# Side-chain changes in a nanobody designed against a PTS subunit IIA

The nanobody covers a largely helical surface of the PTS lactose/cellobiose transporter subunit IIA from Bacillales. Two helical stretches present a mixture of nonpolar and polar side chains, and the segment between them includes a short strand.

Target sequence: MTIDVEVFMPLITEASQAKTLAYRALGLAKEQDVQGYEAGIADAKKHLIAAHKKQTELLQLNSREQQTDINIYVIHAMDHVTNAQMICDMAQELAELHLENKS

Starting nanobody: EVQLVESGGGVVQPGGSLRLSCAASGFTISRSYMYWYRQAAGIERELIASINSGGIPFYVDSVKGRFTISRDNSENTMYLQMNSLRAEDTGLYYCAAFVLIDRERGILRLYWGQGTLVTVSS

Computed backbone of the complex, before any changes:
């Protein structure tokens, strides 16, 4: 029925990891560390995939009729996932500009 | 009463385009978390796109770059623009939304539309 903290906290955790790794990857790209950037952004994307997969599982589990009520904290957690996706996309675009411009 | 009604489905050739609409009534979509799902025959519904309370979209990899989710708050309608359609995009397309039903407790409920059929074939 109502989803508790053990459900929404993994979404927040995965999103936070993705954001941290994306910022780190951007930093490596600024230092012209192509391998470090590529590994870092790939790791960030793995956390995003895990977060989206968990979100989809929660929605499918709760798609049985009259069992789809959630609390606002789950919505907040899903917003963190979307924000992390946006941060990863922006970090990738900025990183690739830095790598193109070579120091 | 909360209601979501999809429209715009149809038959289209591979490479073609369709625009789906999800008209909402009984709530205001401007801050609602909303989704597009699709269901191919014999398969469970799969998420394809979402739009959050701030209007930020998300797309699964299989549709990224080909599909665009948006909403028009003045018409209380969400859209899915589908370009470069492929046979594997065939299915029943549903919209869904979380709607606040208890402000004091912060409880939301997921509502679904009835679906609109998209068939991609020559």
């Amino acid at each position: 029925m109502t989803i508790d903290v053990e459900v929404f906290m993994p979404l927040i955790t995965e999103a936070s990891q993705a954001k941290t790794l994306a910022y780190r990857a951007l930093g490596l790209a600024k230092e012209q560390d192509v391998q470090g950037y590529e590994a870092g952004i790939a790791d960030a994307k793995k956390h995003l995939i895990a977060a989206h997969k968990k979100q989809t599982e929660l929605l499918q589990l709760n798609s049985r009729e009259q069992q789809t009520d959630i609390n606002i904290y789950v919505i907040h957690a899903m917003d963190h996932v979307t924000n992390a996706q946006m941060i990863c996309d922006m970090a990738q675009e900025l990183a690739e500009l830095h790598l193109e411009n070579k120091s | 009463e909360v209601q979501l009604v999809e429209s715009g489905g149809g038959v289209v050739q591979p490479g073609g385009s369709l625009r789906l609409s999800c008209a909402a009534s009984g709530f205001t979509i401007s801050r609602s978390y909303m989704y597009w799902y699709r269901q191919a025959a014999g398969i469970e519904r799969e998420l394809i796109a979402s739009i959050n309370s701030g209007g930020i979209p998300f797309y699964v990899d299989s549709v990224k770059g080909r599909f665009t989710i948006s909403r028009d708050n003045s018409e209380n309608t969400m859209y899915l623009q589908m370009n470069s359609l492929r046979a594997e995009d065939t299915g029943l397309y549903y919209c869904a939304a979380f709607v606040l039903i208890d402000r004091e407790r912060g409880i939301l409920r997921l509502y679904w539309g009835q679906g609109t059929l998209v068939t991609v074939s020559s």

Residues are numbered sequentially along each chain, not by an antibody scheme. At the start, the binder's CDR3 pairs with the backbone of target I70 and I72, while binder Y33 and F98 rest against target I75 and M78. Every structure and every effect on binding described here comes from computation rather than experiment.

1. The F98Y mutant has a predicted affinity about equal to that of the starting design. In CDR3, phenylalanine lies against target I70, I75 and M78. Tyrosine keeps these contacts, reaches target L59 and hydrogen-bonds to target N62. The additions bring no evident benefit, and the starting design remains the running best.

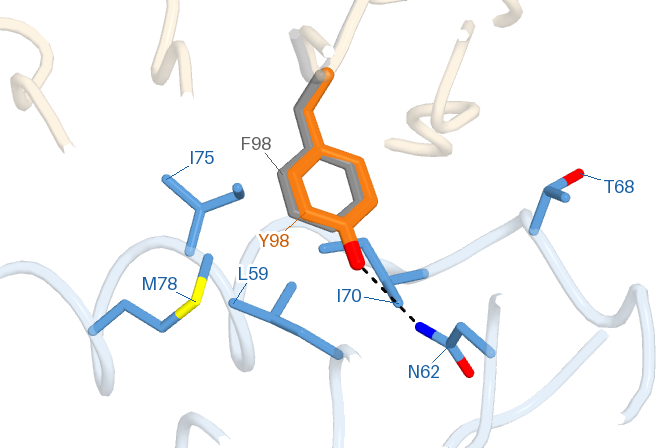
F98Y beside target L59, N62, I70, I75 and M78, with the old side chain gray, the new one orange and target residues blue. Only one of the repeated predictions is pictured each time, with dashes for its possible hydrogen bonds; the text follows the consensus of the predictions, so the two can differ.

2. Y33R/F98I is predicted to destabilize the complex severely. Binder Y33, in CDR1, had covered target I75, M78 and D79 and bonded to the M78 backbone. The mutant cannot be placed reliably, so its contacts are unknown, but removing both aromatic rings plausibly leaves this patch poorly covered.

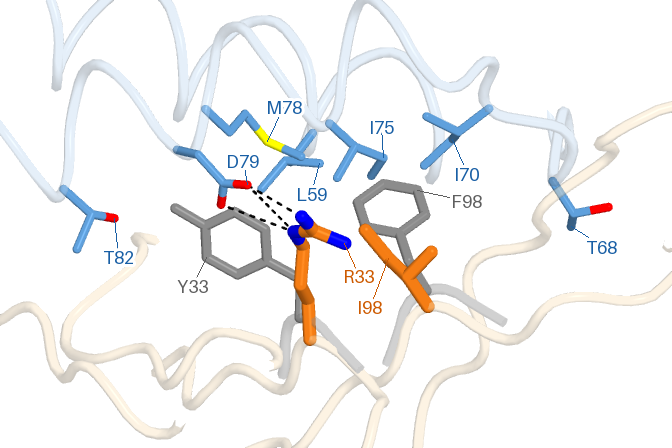
Y33R/F98I with target I70, I75, M78 and D79.

3. With F58Q, the binder is expected to hold the target much as the running best does. This CDR2 position still leans on target H52, and the amide adds hydrogen bonds to target H52, Q55 and T82. These may only repay the cost of shedding water, and the mutation is not kept.

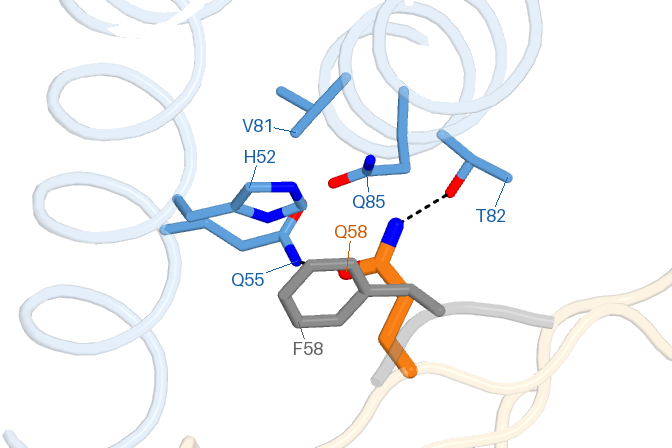
F58Q with target H52, Q55 and T82.

4. The P57S/F98M mutant binds far worse, according to the prediction. Binder P57, in CDR2, only grazed target T82, whereas F98 sat on the nonpolar patch. No dependable pose emerges, and either a loosened loop or the missing ring could be responsible.

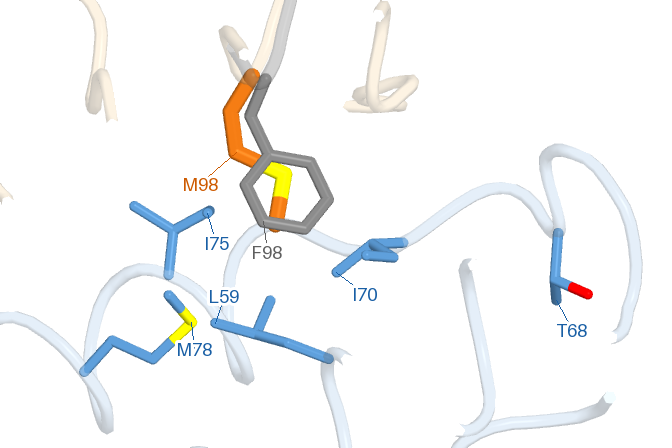
F98M with target I70, I75 and M78.

5. Y35F/F58Q raises the predicted affinity and becomes the running best. Binder position 35, in CDR1, touches target L59 with or without its hydroxyl, and Q58 trades packing on target H52 for hydrogen bonds to target Q55 and T82. Binder L47 gains a backbone hydrogen bond to target Q60, while binder Y33 loses its bond to target M78 and its packing on D79. Since F58Q alone was neutral, the gain probably reflects Y35F or the combination. A plain ring may better suit the neighboring leucine.

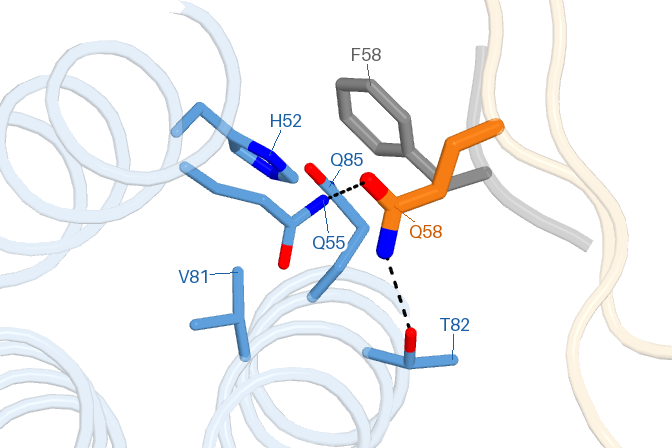
F58Q near target H52, Q55, T82 and Q85.

6. S53R/F98Y stabilizes the modelled complex, and both mutations are carried forward. In CDR2, serine scarcely reached target D79, whereas arginine forms a salt bridge with it and lies along target I75. Binder Y98 stays on target I70 and I75, leaves L59 and hydrogen-bonds to N62. In the binder framework, Y37 also bonds to target N62 and R45 gains a backbone bond to target S63, although binder N52 loses its bond to target D79. This comparison cannot divide the credit between the mutations.

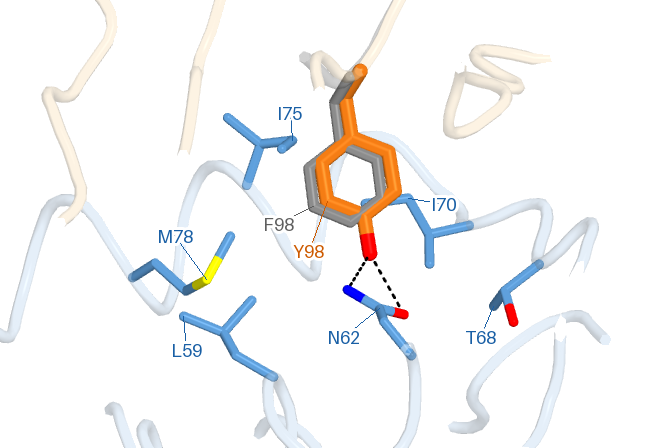
F98Y among target L59, N62, I70 and I75.

7. With Y98K, the binder is predicted to bind far more loosely. No trustworthy pose is found. Lysine removes the ring that met target I70 and I75 and the hydroxyl that met N62, and its charge is probably costly in such nonpolar surroundings.

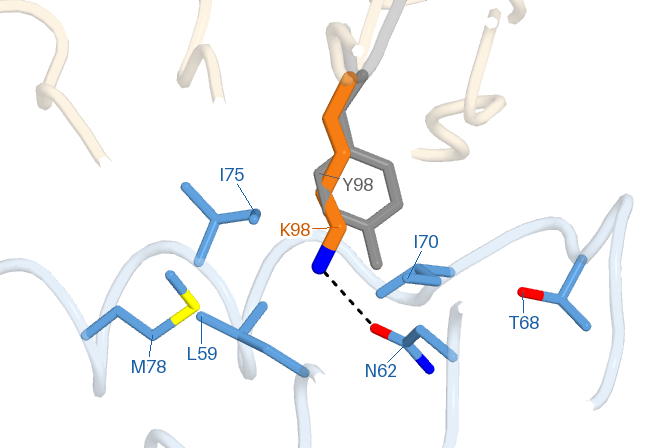
Y98K with target N62, I70, I75 and M78.

8. The R53S/I107L mutant is expected to bind about equally well, and the running best stands. Serine gives up the salt bridge to target D79 and the contact with I75. In CDR3, position 107 moves from resting on target D69 to brushing I70 and N71. Unless the mutations offset each other, the salt bridge seems dispensable in this background.

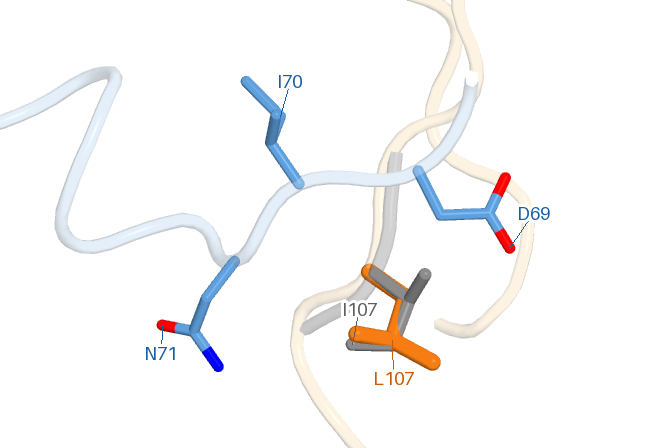
I107L beside target D69, I70 and N71.

9. I56P increases the computed affinity and joins the running best. Isoleucine in CDR2 lay on target T82 and M86, and proline meets Q85 instead. Binder Q58 loses its hydrogen bonds to target Q55 and T82, but binder Y33 now bonds to target D79 and to the backbone of M78 and D79. Proline restricts the backbone, so it may shape the loop in a way that seats Y33 better.

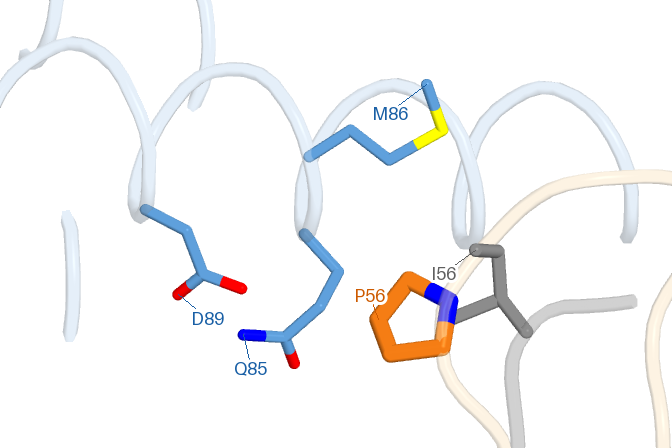
I56P near target Q85, M86 and D89, with the old binder superimposed on the new pose.

10. G54I/L108F destabilizes the predicted complex and is set aside. Position 54 in CDR2 stays peripheral, grazing target T82 instead of M86. In CDR3, phenylalanine preserves leucine's backbone bond to target I70 and its packing on I72 and I75. These local contacts do not explain the decline, although binder Y33 and Y37 lose their hydrogen bonds to target T82 and N62, respectively.

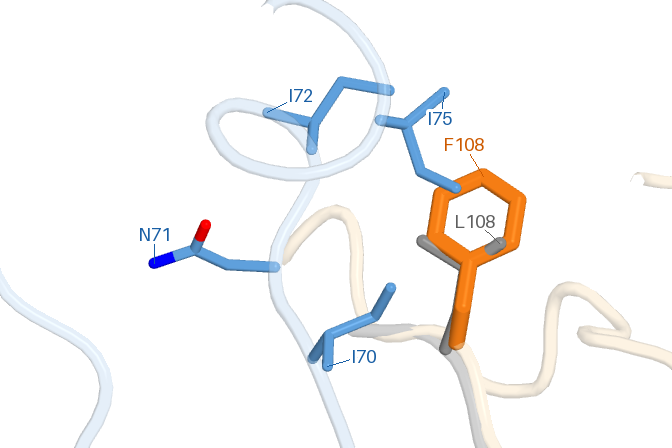
L108F with target I70, N71, I72 and I75.

11. With F35R/S50F, predicted binding is much looser. Binder F35 rested on target L59, which S50 in CDR2 only just reached. The mutant has no reliable placement. A charge beside that leucine, crowding by the new ring, or both could account for the loss.

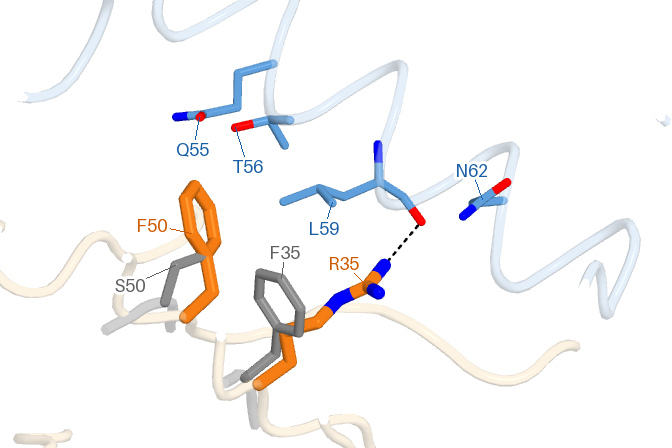
F35R/S50F with target Q55, T56, L59 and N62.

12. The Y98A/L110N mutant is computed to bind far worse. Alanine loses the hydrogen bond to target N62 and the contact with M78, and hardly reaches I70 and I75. In CDR3, position 110 keeps its backbone bond to target T68 but shifts its packing from N62 to I70. Binder Y37 also lets go of target N62. The gap left by the ring is a likely cause, though L110N may contribute.

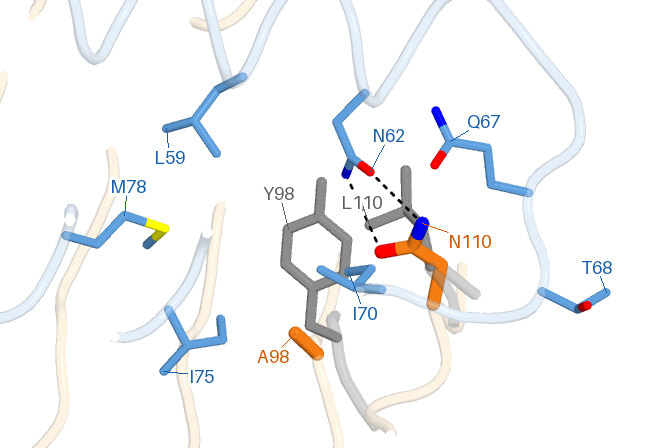
Y98A/L110N with target N62, T68, I70, I75 and M78.

13. Y33R sharply lowers the predicted affinity. Arginine retains hydrogen bonds to target T82 and the M78 backbone and makes a salt bridge with D79, but it loses target I75 and the bond to the D79 backbone. Farther away, binder Y37 and R45 lose their bonds to target N62 and S63. A complementary charge apparently cannot replace the fit of the flat ring.

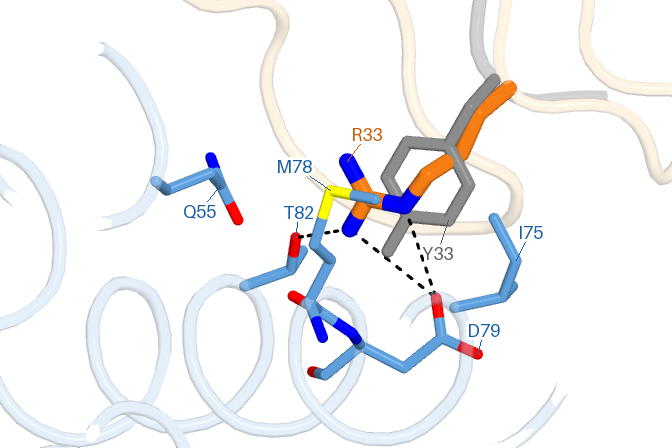
Y33R with target I75, M78, D79 and T82.

14. Y98L/L110Y greatly destabilizes the modelled complex. Binder L98 touches only target I70, giving up I75, M78 and the bond to N62, which binder Y37 also loses. Binder Y110 reproduces leucine's contacts with target N62 and T68. The contacts point toward position 98, where a merely nonpolar side chain may not suffice, but neither mutation is tested alone.

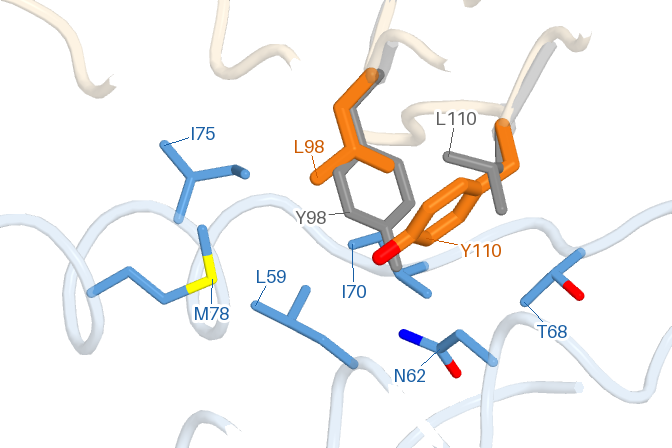
Y98L/L110Y with target N62, T68, I70, I75 and M78.

15. With F35Y/R53S, which restores two starting residues, the binder is expected to bind much more loosely. Position 35 still meets target L59, while serine abandons target I75 and D79. The bonds from binder Y33 to target T82 and from binder Y37 to target N62 also disappear. R53S was tolerated in mutant 8, which casts suspicion on the restored hydroxyl, but the arginine may matter more now that binder P56 is present.

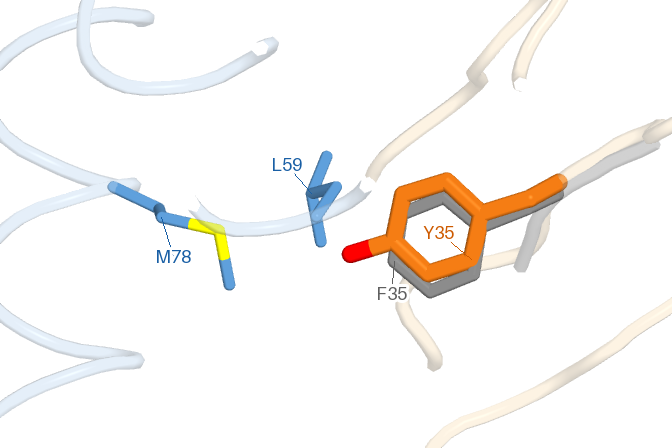
F35Y beside target L59 and M78.

16. The L108H mutant binds worse in the prediction and is not kept. Histidine maintains the backbone bond to target I70 and the contact with I75 but loses I72, and binder Y37 no longer packs against target N62. A polar ring is probably a poorer partner than leucine for these isoleucines.

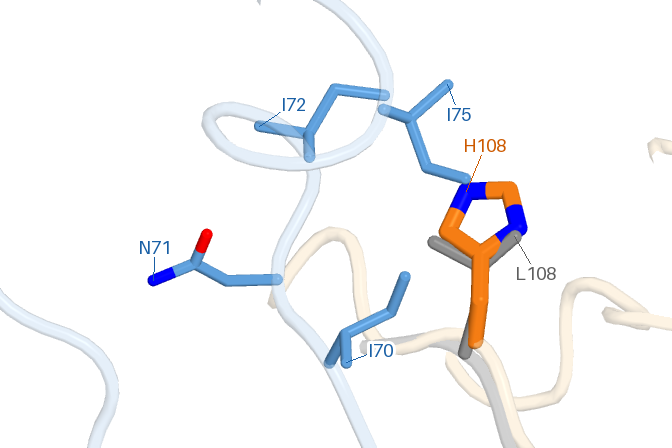
L108H with target I70, I72 and I75.

The best design overall is mutant 9, which carries Y35F/S53R/I56P/F58Q/F98Y. It is predicted to bind far better than the starting nanobody, and its interface is modelled with moderate confidence.

Final nanobody: EVQLVESGGGVVQPGGSLRLSCAASGFTISRSYMFWYRQAAGIERELIASINRGGPPQYVDSVKGRFTISRDNSENTMYLQMNSLRAEDTGLYYCAAYVLIDRERGILRLYWGQGTLVTVSS

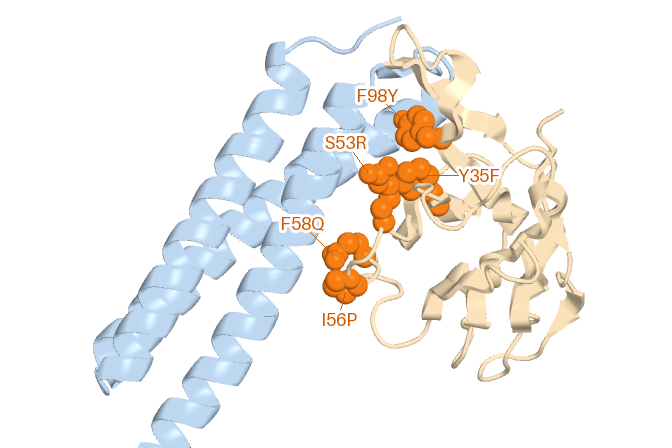
The whole final complex, with the target pale blue, the binder pale orange and the side chains that differ from the start as orange spheres.

The predictions favor a binder that covers target I70, I75 and M78 with tyrosines at positions 33 and 98. These combine broad packing with hydrogen bonds at the edges of the patch, Y33 to target D79 and T82, and Y98 to target N62. They also favor leucine at binder 108 against target I72 and I75, within a CDR3 whose backbone pairs with the target and whose R109 forms a salt bridge with target D69. Framework Y37 appears to help at target N62, since its contact there weakens in many of the poorer mutants.

Around this core, proline at binder 56 is the only gain traced to a single mutation. Phenylalanine at 35 against target L59, arginine at 53 beside target D79 and glutamine at 58 near target H52 are favored as parts of combinations, as is the hydroxyl of Y98. The predictions argue against arginine at 33, nonaromatic residues at 98 and histidine at 108, and, less directly, against added charge or bulk around target L59. On this surface, they do not reward a new hydrogen bond or salt bridge by itself, least of all when it costs aromatic packing.